The target is a PqqD family peptide modification chaperone from a Pseudomonadota bacterium; the sequence shown may be one domain of it. The binder is an 88-residue minibinder: three helices and a C-terminal loop.

Target sequence: MEKMTVKISEDVFERLEEDNLKQAEEALAKGMFEVAENLGVLTLIKSGLMTQLNIMGYHIWNKIKESKTVPQLAEEISKDFEVPYETALEDVKVFLKDLIDSGFVIYE

Starting binder sequence: SEEEEERRKEIFEEMLEILKEMVEEMSKEKAKKLVKQVLNLEDEELDKSKEELIEFLEENFIEVMMKRLESGEKPYKHVFGGEEEENN

Structure prediction before any mutation:
């Protein structure tokens, strides 16, 4: 996993839930982390399966579009969310496993 | 239970509204692909306007999703914990 690059699967439909994104950003600024984590800010649809990502998932998703390795994703998430690298790495691994299992992300 | 089924219908109604907004925001050709994929339409080309595609979703989406649930499919999923597990 750590040496592999991931990419978005083909035929994924995306919709940014802009009002929820704004609310999640405001909640983070106020330290209301649980509120931010419970807002679905990006809707994904593939093969009739619909899912929503919270604000951290949304940021990871956008970085995947930039052709990154798992360590690169974790480093950027650690910086962006000001969490320890190992915490970000675990979160990225869990996120990727879920999306790969659901078909939204594939290994290159 | 009947309470869980009503909750699932509310979720699908919210999903339907999202889909309708997506169709309005995208090109006609992309909207046709989305509607075909969601409603599992395979037998003919959808030569419909975006307004007709929205009507097609309004008429068919919830029934299709309820049938998929009854067949044991899970047509929606949250990747990270939170509100979706509370809604299921």
């Amino acid at each position: 996993m750590e040496k592999m690059t991931v990419k978005i699967s083909e035929d994924v439909f995306e919709r940014l839930e802009e009002d929820n994104l704004k609310q999640a950003e405001e909640a983070l600024a106020k330290g209301m982390f649980e509120v931010a984590e419970n807002l679905g800010v990006l809707t994904l649809i593939k093969s009739g399966l619909m899912t929503q990502l919270n604000i951290m998932g949304y940021h990871i998703w956008n970085k995947i579009k930039e052709s990154k390795t798992v360590p690169q994703l974790a480093e950027e998430i650690s910086k962006d969310f000001e969490v320890p690298y190992e915490t970000a790495l675990e979160d990225v691994k869990v996120f990727l496993k879920d999306l790969i299992d659901s078909g939204f992300v594939i290994y290159e | 239970s009947e309470e869980e089924e009503e909750r699932r219908k509310e979720i699908f109604e919210e999903m339907l509204e999202i889909l309708k907004e997506m169709v309005e925001e995208m090109s006609k050709e992309k909207a046709k692909k989305l509607v075909k994929q969601v409603l599992n339409l395979e037998d003919e080309e959808l030569d419909k306007s975006k307004e007709e595609l929205i009507e097609f979703l309004e008429e068919n989406f919830i029934e299709v999703m309820m049938k998929r649930l009854e067949s044991g499919e899970k047509p929606y999923k949250h990747v990270f914990g939170g509100e979706e597990e509370e809604n299921n």

The site combines target strand residues (Phe13, Arg15, Thr43, Ile45, Met50 to Leu53), the loop at Ser47 and Gly48, and helix residues such as Phe95 and Asp98. It offers greasy patches, one prominent positive charge and exposed backbone. In the starting model, binder helices 1 and 2 cover Phe13, Arg15 and Ile45, Arg68 on helix 3 reaches Gly48, and the loop from Pro75 to Phe80 runs past Met50 towards Phe95.

Nothing here comes from the bench: the structures are computed, and each effect is called from how a structure prediction model scores the interface.

## Trial 1: L19K + K30N + R68E

Q: The starting design is the first incumbent. How does it fare with changes on helix 1 (L19K), helix 2 (K30N) and helix 3 (R68E)?

A: The mutant is computed to be strongly unfavorable, so the incumbent stays. Originally, binder Leu19 lightly meets target Ile45, Lys30 grazes Phe13, and Arg68's side chain hydrogen-bonds to Gly48's backbone. The mutant has no reliable placement, so its contacts cannot be read. Charge beside greasy Ile45 may contribute, though the three changes share the blame.

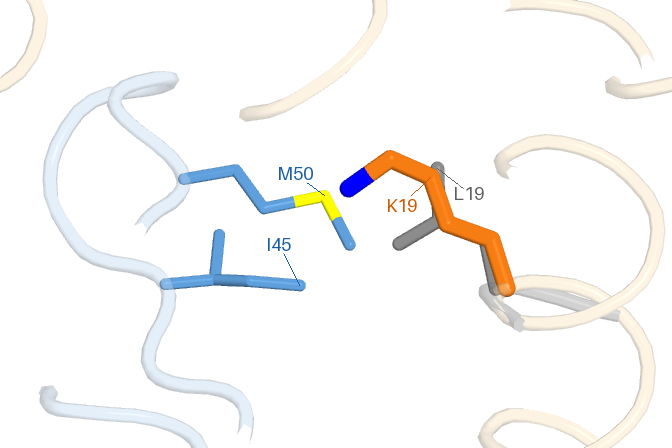
Binder change L19K, laid onto the earlier pose, near target Ile45 and Met50; the old side chain is gray, the new one orange and the target's residues blue. Only one of the repeated predictions is pictured each time, with dashes for its possible hydrogen bonds; the discussion ignores those that don't recur across predictions.

## Trial 2: Y76F + G82D + E84D

Q: What happens when three positions in the binder's C-terminal loop change together?

A: This mutant is predicted to be harmless, about level with the incumbent, which is kept. Tyr76 sits against target Met50, and Phe76 does the same. Positions 82 and 84 have no lasting target contact before or after. Phe keeps the aromatic ring, which probably explains why so little changes. Elsewhere, Ile18 gains contact with Thr43.

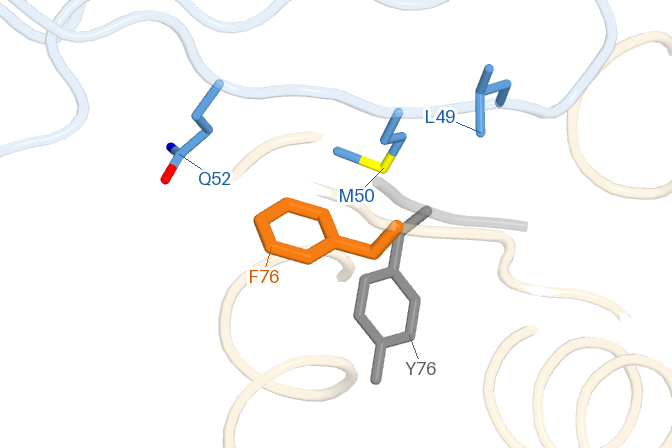
Binder change Y76F near target Leu49, Met50 and Gln52.

## Trial 3: E25Y + K30Y + L34V

Q: One change falls on helix 1 (E25Y) and two on helix 2 (K30Y, L34V). Does the mutant hold up?

A: It is predicted to be severely damaging, and the incumbent remains. Before the changes, binder Glu25 forms a salt bridge with target Arg15, Lys30 brushes Phe13, and Leu34 rests on Phe13 and Ile45. No dependable pose emerges afterwards. Tyrosine cannot supply Glu25's negative charge, a plausible part of the loss.

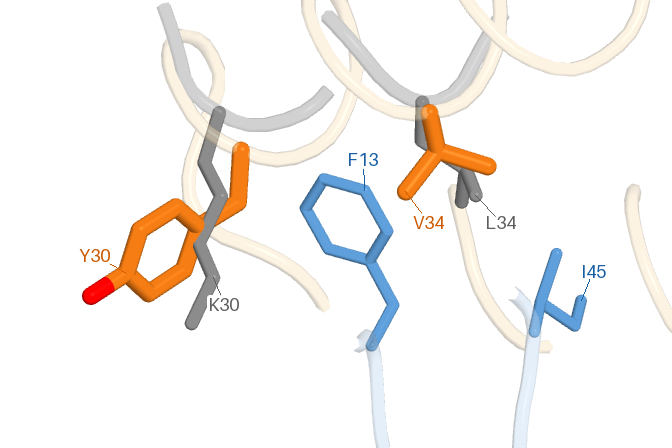
Binder changes L34V and K30Y near target Phe13 and Ile45.

## Trial 4: R68Y + P75G + V79I

Q: How does the incumbent respond to R68Y on helix 3 with P75G and V79I in the loop?

A: The combination is predicted to diminish binding, and it is not carried forward. Tyr68 loses Arg68's hold on Gly48. Gly75 swaps a backbone-to-backbone hydrogen bond with Met50 for slight contact with Leu49. Val79 touches Leu53, Phe95, Asp98 and Leu99; Ile79 keeps only Asp98 of these, but adds Thr51, including a hydrogen bond from its own backbone. The lost hydrogen bonds at 68 and 75 may outweigh that gain.

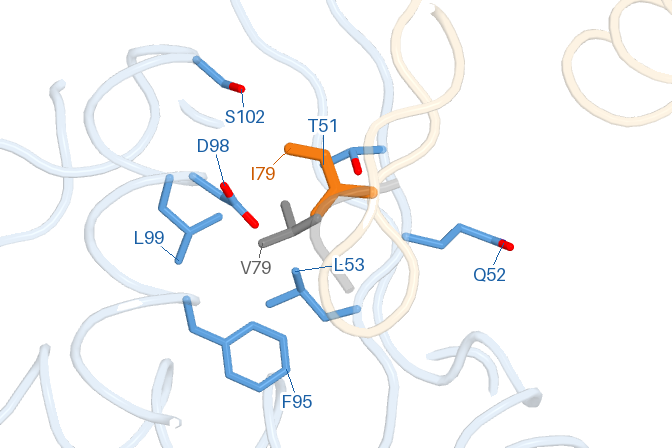
Binder change V79I near target Thr51, Gln52, Leu53, Phe95, Asp98, Leu99 and Ser102.

## Trial 5: I18E + E25A + E83Q

Q: Helix 1 receives I18E and E25A, while E83Q falls in the loop. What is the effect?

A: Computed to be highly unfavorable, this mutant leaves the incumbent in place. Ile18 makes light contact with target Arg15, Glu17, Thr43 and Gln52; Glu25 pairs with Arg15; Glu83 has no steady partner. The model gives no trustworthy new arrangement. Alanine removes the charge that answers Arg15, which may matter, but the trial does not separate it from I18E.

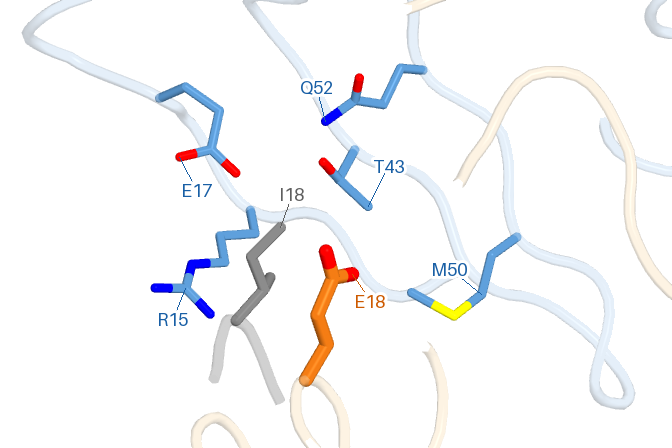
Binder change I18E near target Arg15, Glu17, Thr43, Met50 and Gln52.

## Trial 6: L19Q + E21K + Q37L

Q: Can the binder accept L19Q and E21K on helix 1 together with Q37L on helix 2?

A: Binding is predicted to be greatly diminished, and the incumbent stands. Leu19 has its light contact with Ile45, Glu21 forms a salt bridge with target Arg15, and Gln37 lies against Phe13, Lys46 and Ser47 while its side chain hydrogen-bonds to Ser47's backbone. The mutant's pose is too uncertain to show what replaces them. Lys21 would bring positive charge towards positive Arg15, a likely contributor.

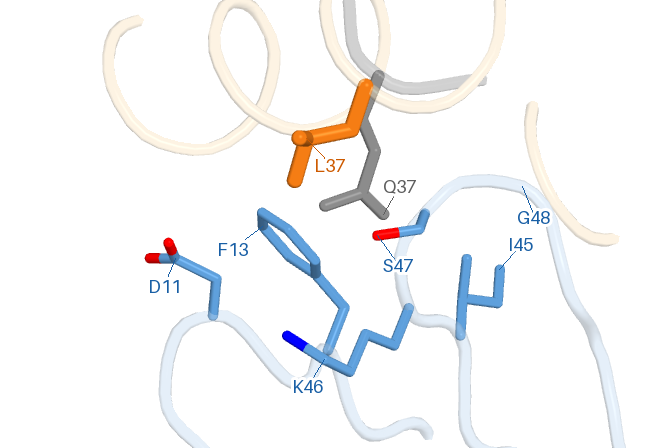
Binder change Q37L near target Asp11, Phe13, Ile45, Lys46, Ser47 and Gly48.

## Trial 7: L34S + Y76K + F80Y

Q: What do L34S on helix 2 and Y76K and F80Y in the loop do?

A: Together they are predicted to be very harmful, so nothing is carried forward. Leu34 covers target Phe13 and Ile45, Tyr76 covers Met50, and Phe80 lies against Asn54 and Phe95. Once more, the mutant cannot be placed with confidence. Small, polar serine and charged lysine probably suit those greasy neighbors poorly; the part played by F80Y is unclear.

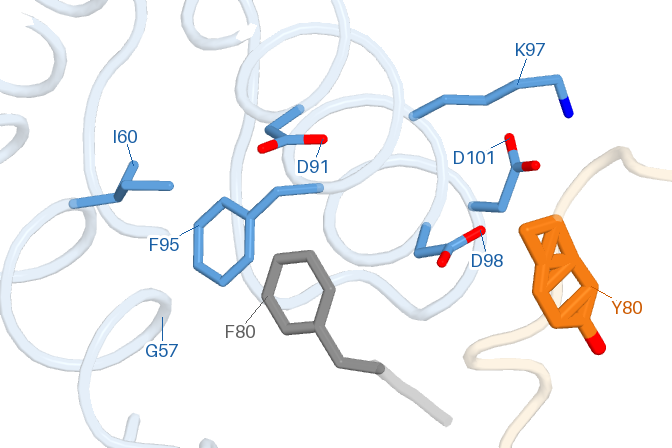
Binder change F80Y, laid onto the earlier pose, near target Gly57, Ile60, Asp91, Phe95, Lys97, Asp98 and Asp101.

## Trial 8: R68L + K77L + G81H

Q: R68L sits on helix 3, and K77L and G81H sit in the loop. Does the incumbent gain from them?

A: No: the mutant is predicted to be damaging, and the incumbent is retained. Leu68 loses Gly48. Lys77 has backbone hydrogen bonds to Met50 and Thr51 and another bond to Ser102; Leu77 merely rests on Thr51. His81 finds light contact with Glu37, Asn54 and Met56, where Gly81 had none. Lys33 gains a salt bridge with Asp11, but Pro75 loses its bond with Met50. Leucine's nonpolar side chain cannot replace the polar reach of Arg68 or Lys77, a probable reason.

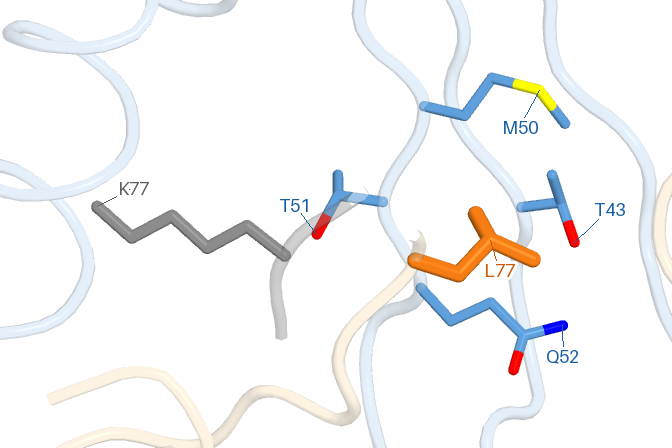
Binder change K77L, with the old binder laid onto the new pose, near target Thr43, Met50, Thr51 and Gln52.

## Trial 9: L19I + Y76F + H78S

Q: L19I is on helix 1, and Y76F and H78S are in the loop. How does this mutant compare?

A: It is computed to be favorable and becomes the incumbent, carrying all three changes. Ile19 meets target Ile45 more firmly than Leu19 does. Phe76 keeps Met50 and adds Thr51 and Gln52, while Ser78, like His78, touches those last two only lightly. Ile18 gains Thr43 and Phe61 gains Met50, though Glu21 now sits near like-charged Glu17. Fuller greasy contact may help, but no single change can claim the credit.

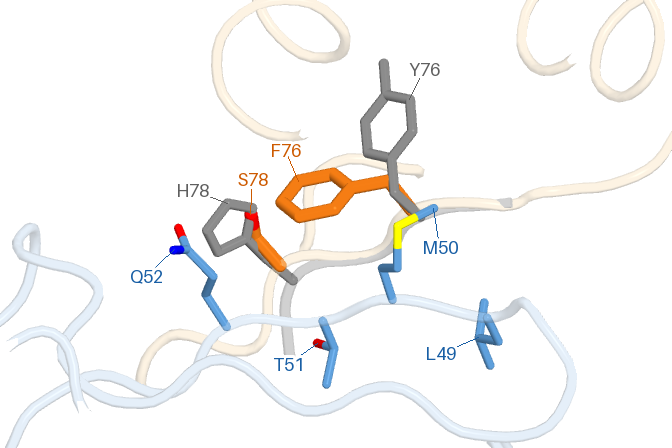
Binder changes Y76F and H78S near target Leu49, Met50, Thr51 and Gln52.

## Trial 10: P75V + V79P + G82D

Q: Three loop changes are made on the new incumbent. What follows?

A: The mutant is predicted to be harmful, and the incumbent holds. Val75 preserves the backbone hydrogen bond with target Met50. Val79, however, has a backbone bond with Gln52 and contact with Phe95, and Pro79 has neither. Position 82 is without a steady partner in both versions. Lys77 gains Thr51 as Phe76 loses Gln52. The lost contacts at 79 may contribute.

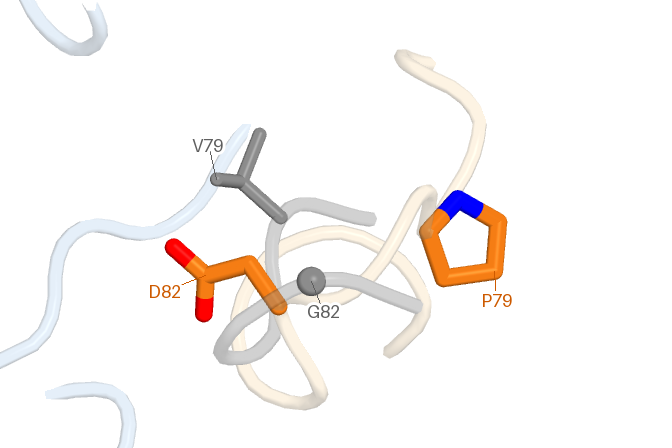
Binder changes V79P and G82D, with the old binder laid onto the new pose and no target residue close enough to be drawn.

## Trial 11: E21D + R68F + S78D

Q: What is the result of E21D on helix 1, R68F on helix 3 and S78D in the loop?

A: The mutant is predicted to be heavily damaging, and the incumbent stays. Asp21 keeps the salt bridge with target Arg15 and is no longer close to Glu17. Asp78 touches Thr51 and Gln52 as lightly as Ser78 does. Phe68 loses the hydrogen bond to Gly48's backbone, which a nonpolar side chain cannot make. Phe61 also leaves Met50, Phe76 leaves Gln52, and Lys77 loses its backbone bond to Thr51.

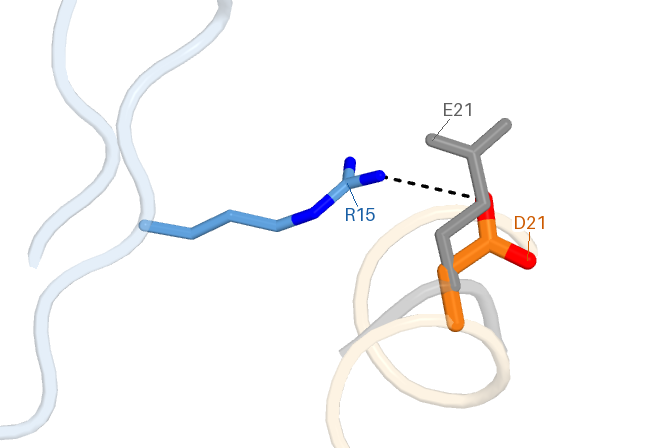
Binder change E21D near target Arg15.

## Trial 12: M15N + L34Y + Q37R

Q: M15N is on helix 1, with L34Y and Q37R on helix 2. Is the mutant tolerated?

A: Far from it: these changes are computed to be sharply unfavorable, and the incumbent is unchanged. Met15 rests on target Met50, Leu34 on Phe13 and Ile45, and Gln37 on Phe13 and Ser47, with side-chain hydrogen bonds to the backbones of Ser47 and Gly48. The new interface cannot be read reliably. Polar asparagine is probably a poor match for Met50, and tyrosine's bulk may not fit where leucine does.

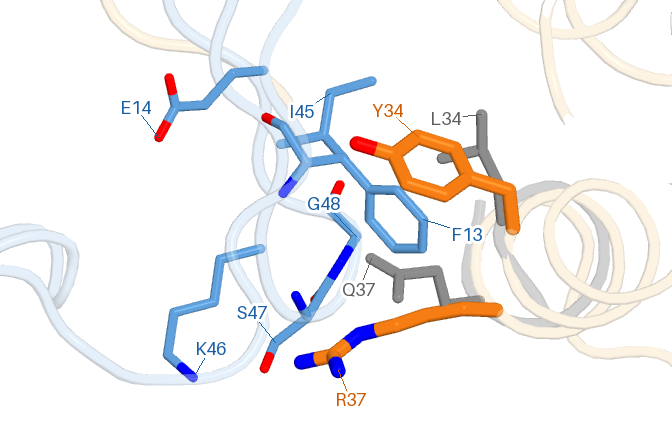
Binder changes L34Y and Q37R, laid onto the earlier pose, near target Phe13, Glu14, Ile45, Lys46, Ser47 and Gly48.

## Trial 13: E21Q + Q37S + F76M

Q: The changes are E21Q on helix 1, Q37S on helix 2 and F76M in the loop. Do they improve the incumbent?

A: They are predicted to boost binding, so this mutant is the new incumbent and all three changes carry forward. Gln21 trades the salt bridge with target Arg15 for a hydrogen bond. Ser37 gives up Phe13 but still bonds to Ser47 and Gly48, adding a backbone pairing with Gly48. Met76 keeps Met50 while losing Thr51 and Gln52. Met15 gains Thr43; Met26 loses Phe13, and Val79 its bond with Gln52. Neutral Gln21 may ease the repulsion near Glu17, but the credit is shared.

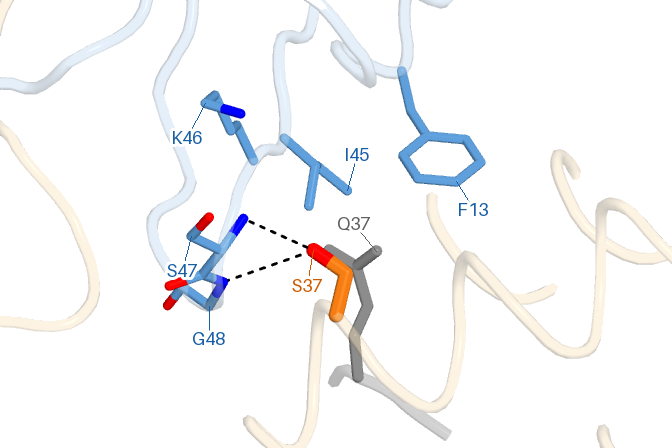
Binder change Q37S near target Phe13, Ile45, Lys46, Ser47 and Gly48.

## Trial 14: M76F + V79P + G81M

Q: How does the latest incumbent take three more loop changes?

A: Badly: the mutant is predicted to be extremely harmful, and the incumbent is kept. Phe76 still covers target Met50. Pro79 contacts Thr51 and Gln52, where Val79 only brushes Gln52 and Leu53. Met81 loses Gly81's light touches on Asn54, Gly57 and Phe95, and Met15 loses Thr43. These modest shifts do not explain so large a drop.

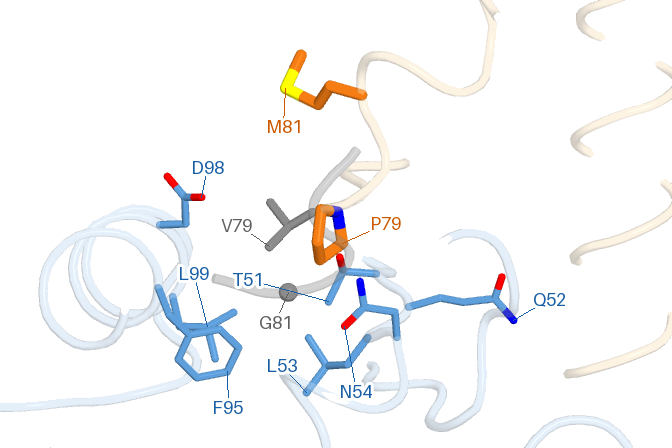
Binder changes V79P and G81M near target Thr51, Gln52, Leu53, Asn54, Phe95, Asp98 and Leu99.

## Trial 15: E42S + P75V + V79P

Q: E42S lies in the loop after helix 2, and P75V and V79P in the C-terminal loop. What is their joint effect?

A: They are predicted to diminish binding greatly, and the incumbent survives. Position 42 has no lasting contact either way, and Val75 keeps the backbone bond with target Met50. Pro79 even gains Leu53, Asp98 and Leu99. Ile18 and Ile19 gain Met50, and Phe80 gains Asp91, but Met15 loses Thr43, Ile18 loses Glu17, and Ser37's side chain loses Gly48. With gains and losses mixed, the contacts leave the result unexplained.

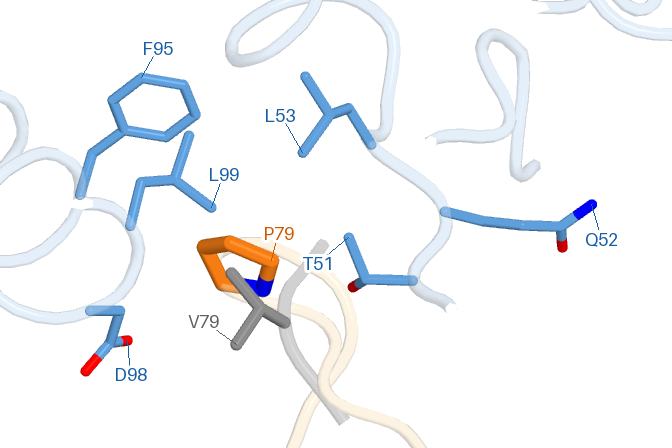
Binder change V79P near target Thr51, Gln52, Leu53, Phe95, Asp98 and Leu99.

## Trial 16: M76F + G81M + G82D

Q: What if M76F is joined by G81M and G82D in the same loop?

A: This is computed to be profoundly unfavorable, leaving the incumbent as it was. Phe76 keeps target Met50 and adds Gln52. Met81 loses light contact with Asn54, Gly57 and Phe95, and Asp82 loses Gly82's with Asp91 and Phe95. An added negative charge near Asp91 may be unwelcome, though the trial cannot isolate it.

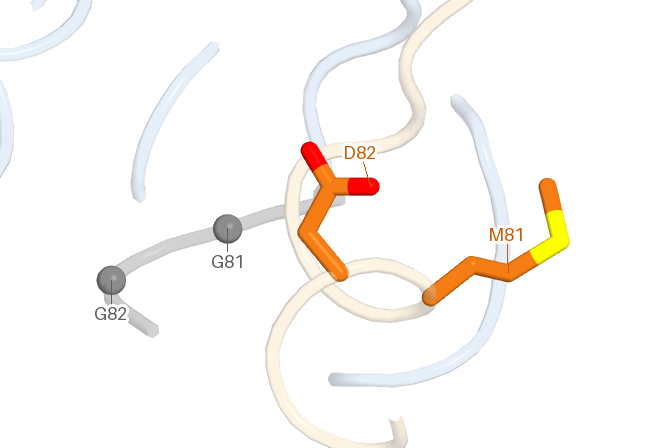
Binder changes G81M and G82D, with the old binder laid onto the new pose and no target residue close enough to be drawn.

## Trial 17: I11L + P75V + M76F

Q: I11L is on helix 1, and P75V and M76F are in the loop. Is this mutant an advance?

A: It is predicted to be gravely damaging, and the incumbent remains. Position 11 has no steady contact in either version, Val75 retains its backbone bond with target Met50, and Phe76 still covers Met50. Ile19 gains Met50, and Lys77 and Val79 gain backbone bonds with Gln52. Against that, Met15 loses Thr43, Ile18 loses Glu17, and Ser37's side chain loses Gly48. The contacts do not account for the size of the loss.

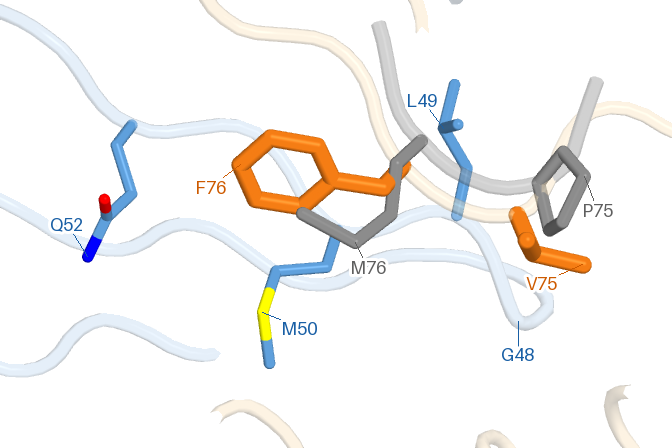
Binder changes P75V and M76F near target Gly48, Leu49, Met50 and Gln52.

## The final design

The overall best is the mutant from Trial 13. Relative to the start it carries L19I + E21Q + Q37S + Y76M + H78S, and it is predicted to be far better.

Final binder sequence: SEEEEERRKEIFEEMLEIIKQMVEEMSKEKAKKLVKSVLNLEDEELDKSKEELIEFLEENFIEVMMKRLESGEKPMKSVFGGEEEENN

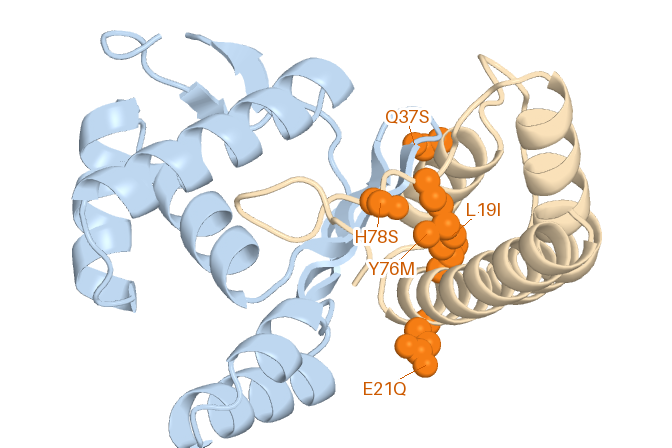
The whole final complex, with the target pale blue, the binder pale orange and the side chains that differ from the start shown as orange spheres.

## What this target wants from a binder

The predictions favor greasy, well-fitted side chains over target Phe13, Ile45 and Met50. Binder Leu34 is the clearest case: valine, serine and tyrosine all appear in losing mutants. Isoleucine at 19 belongs to a winning set, while lysine and glutamine there belong to losing ones. Position 76 favors a nonpolar side chain; methionine is in the best design, and returning to phenylalanine loses each time, always alongside other changes.

Around target Arg15, the predictions favor acidic Glu25 with neutral, polar Gln21. Losing Glu25's charge, or placing lysine at 21, accompanies large predicted losses. At the Ser47 and Gly48 backbone, they favor small, polar Ser37 and Arg68. All four replacements of Arg68 sit in losing mutants, and none shows a regained Gly48 contact.

In the loop, it seems best to keep Lys77 and Val79, and to leave Gly81 alone. Proline at 79 fails in three combinations, even when it gains contacts. Valine at 75 keeps the bond with Met50 yet never appears in a winner, so a preserved contact is no guarantee. Because every trial combines changes, these remain preferences to test one at a time.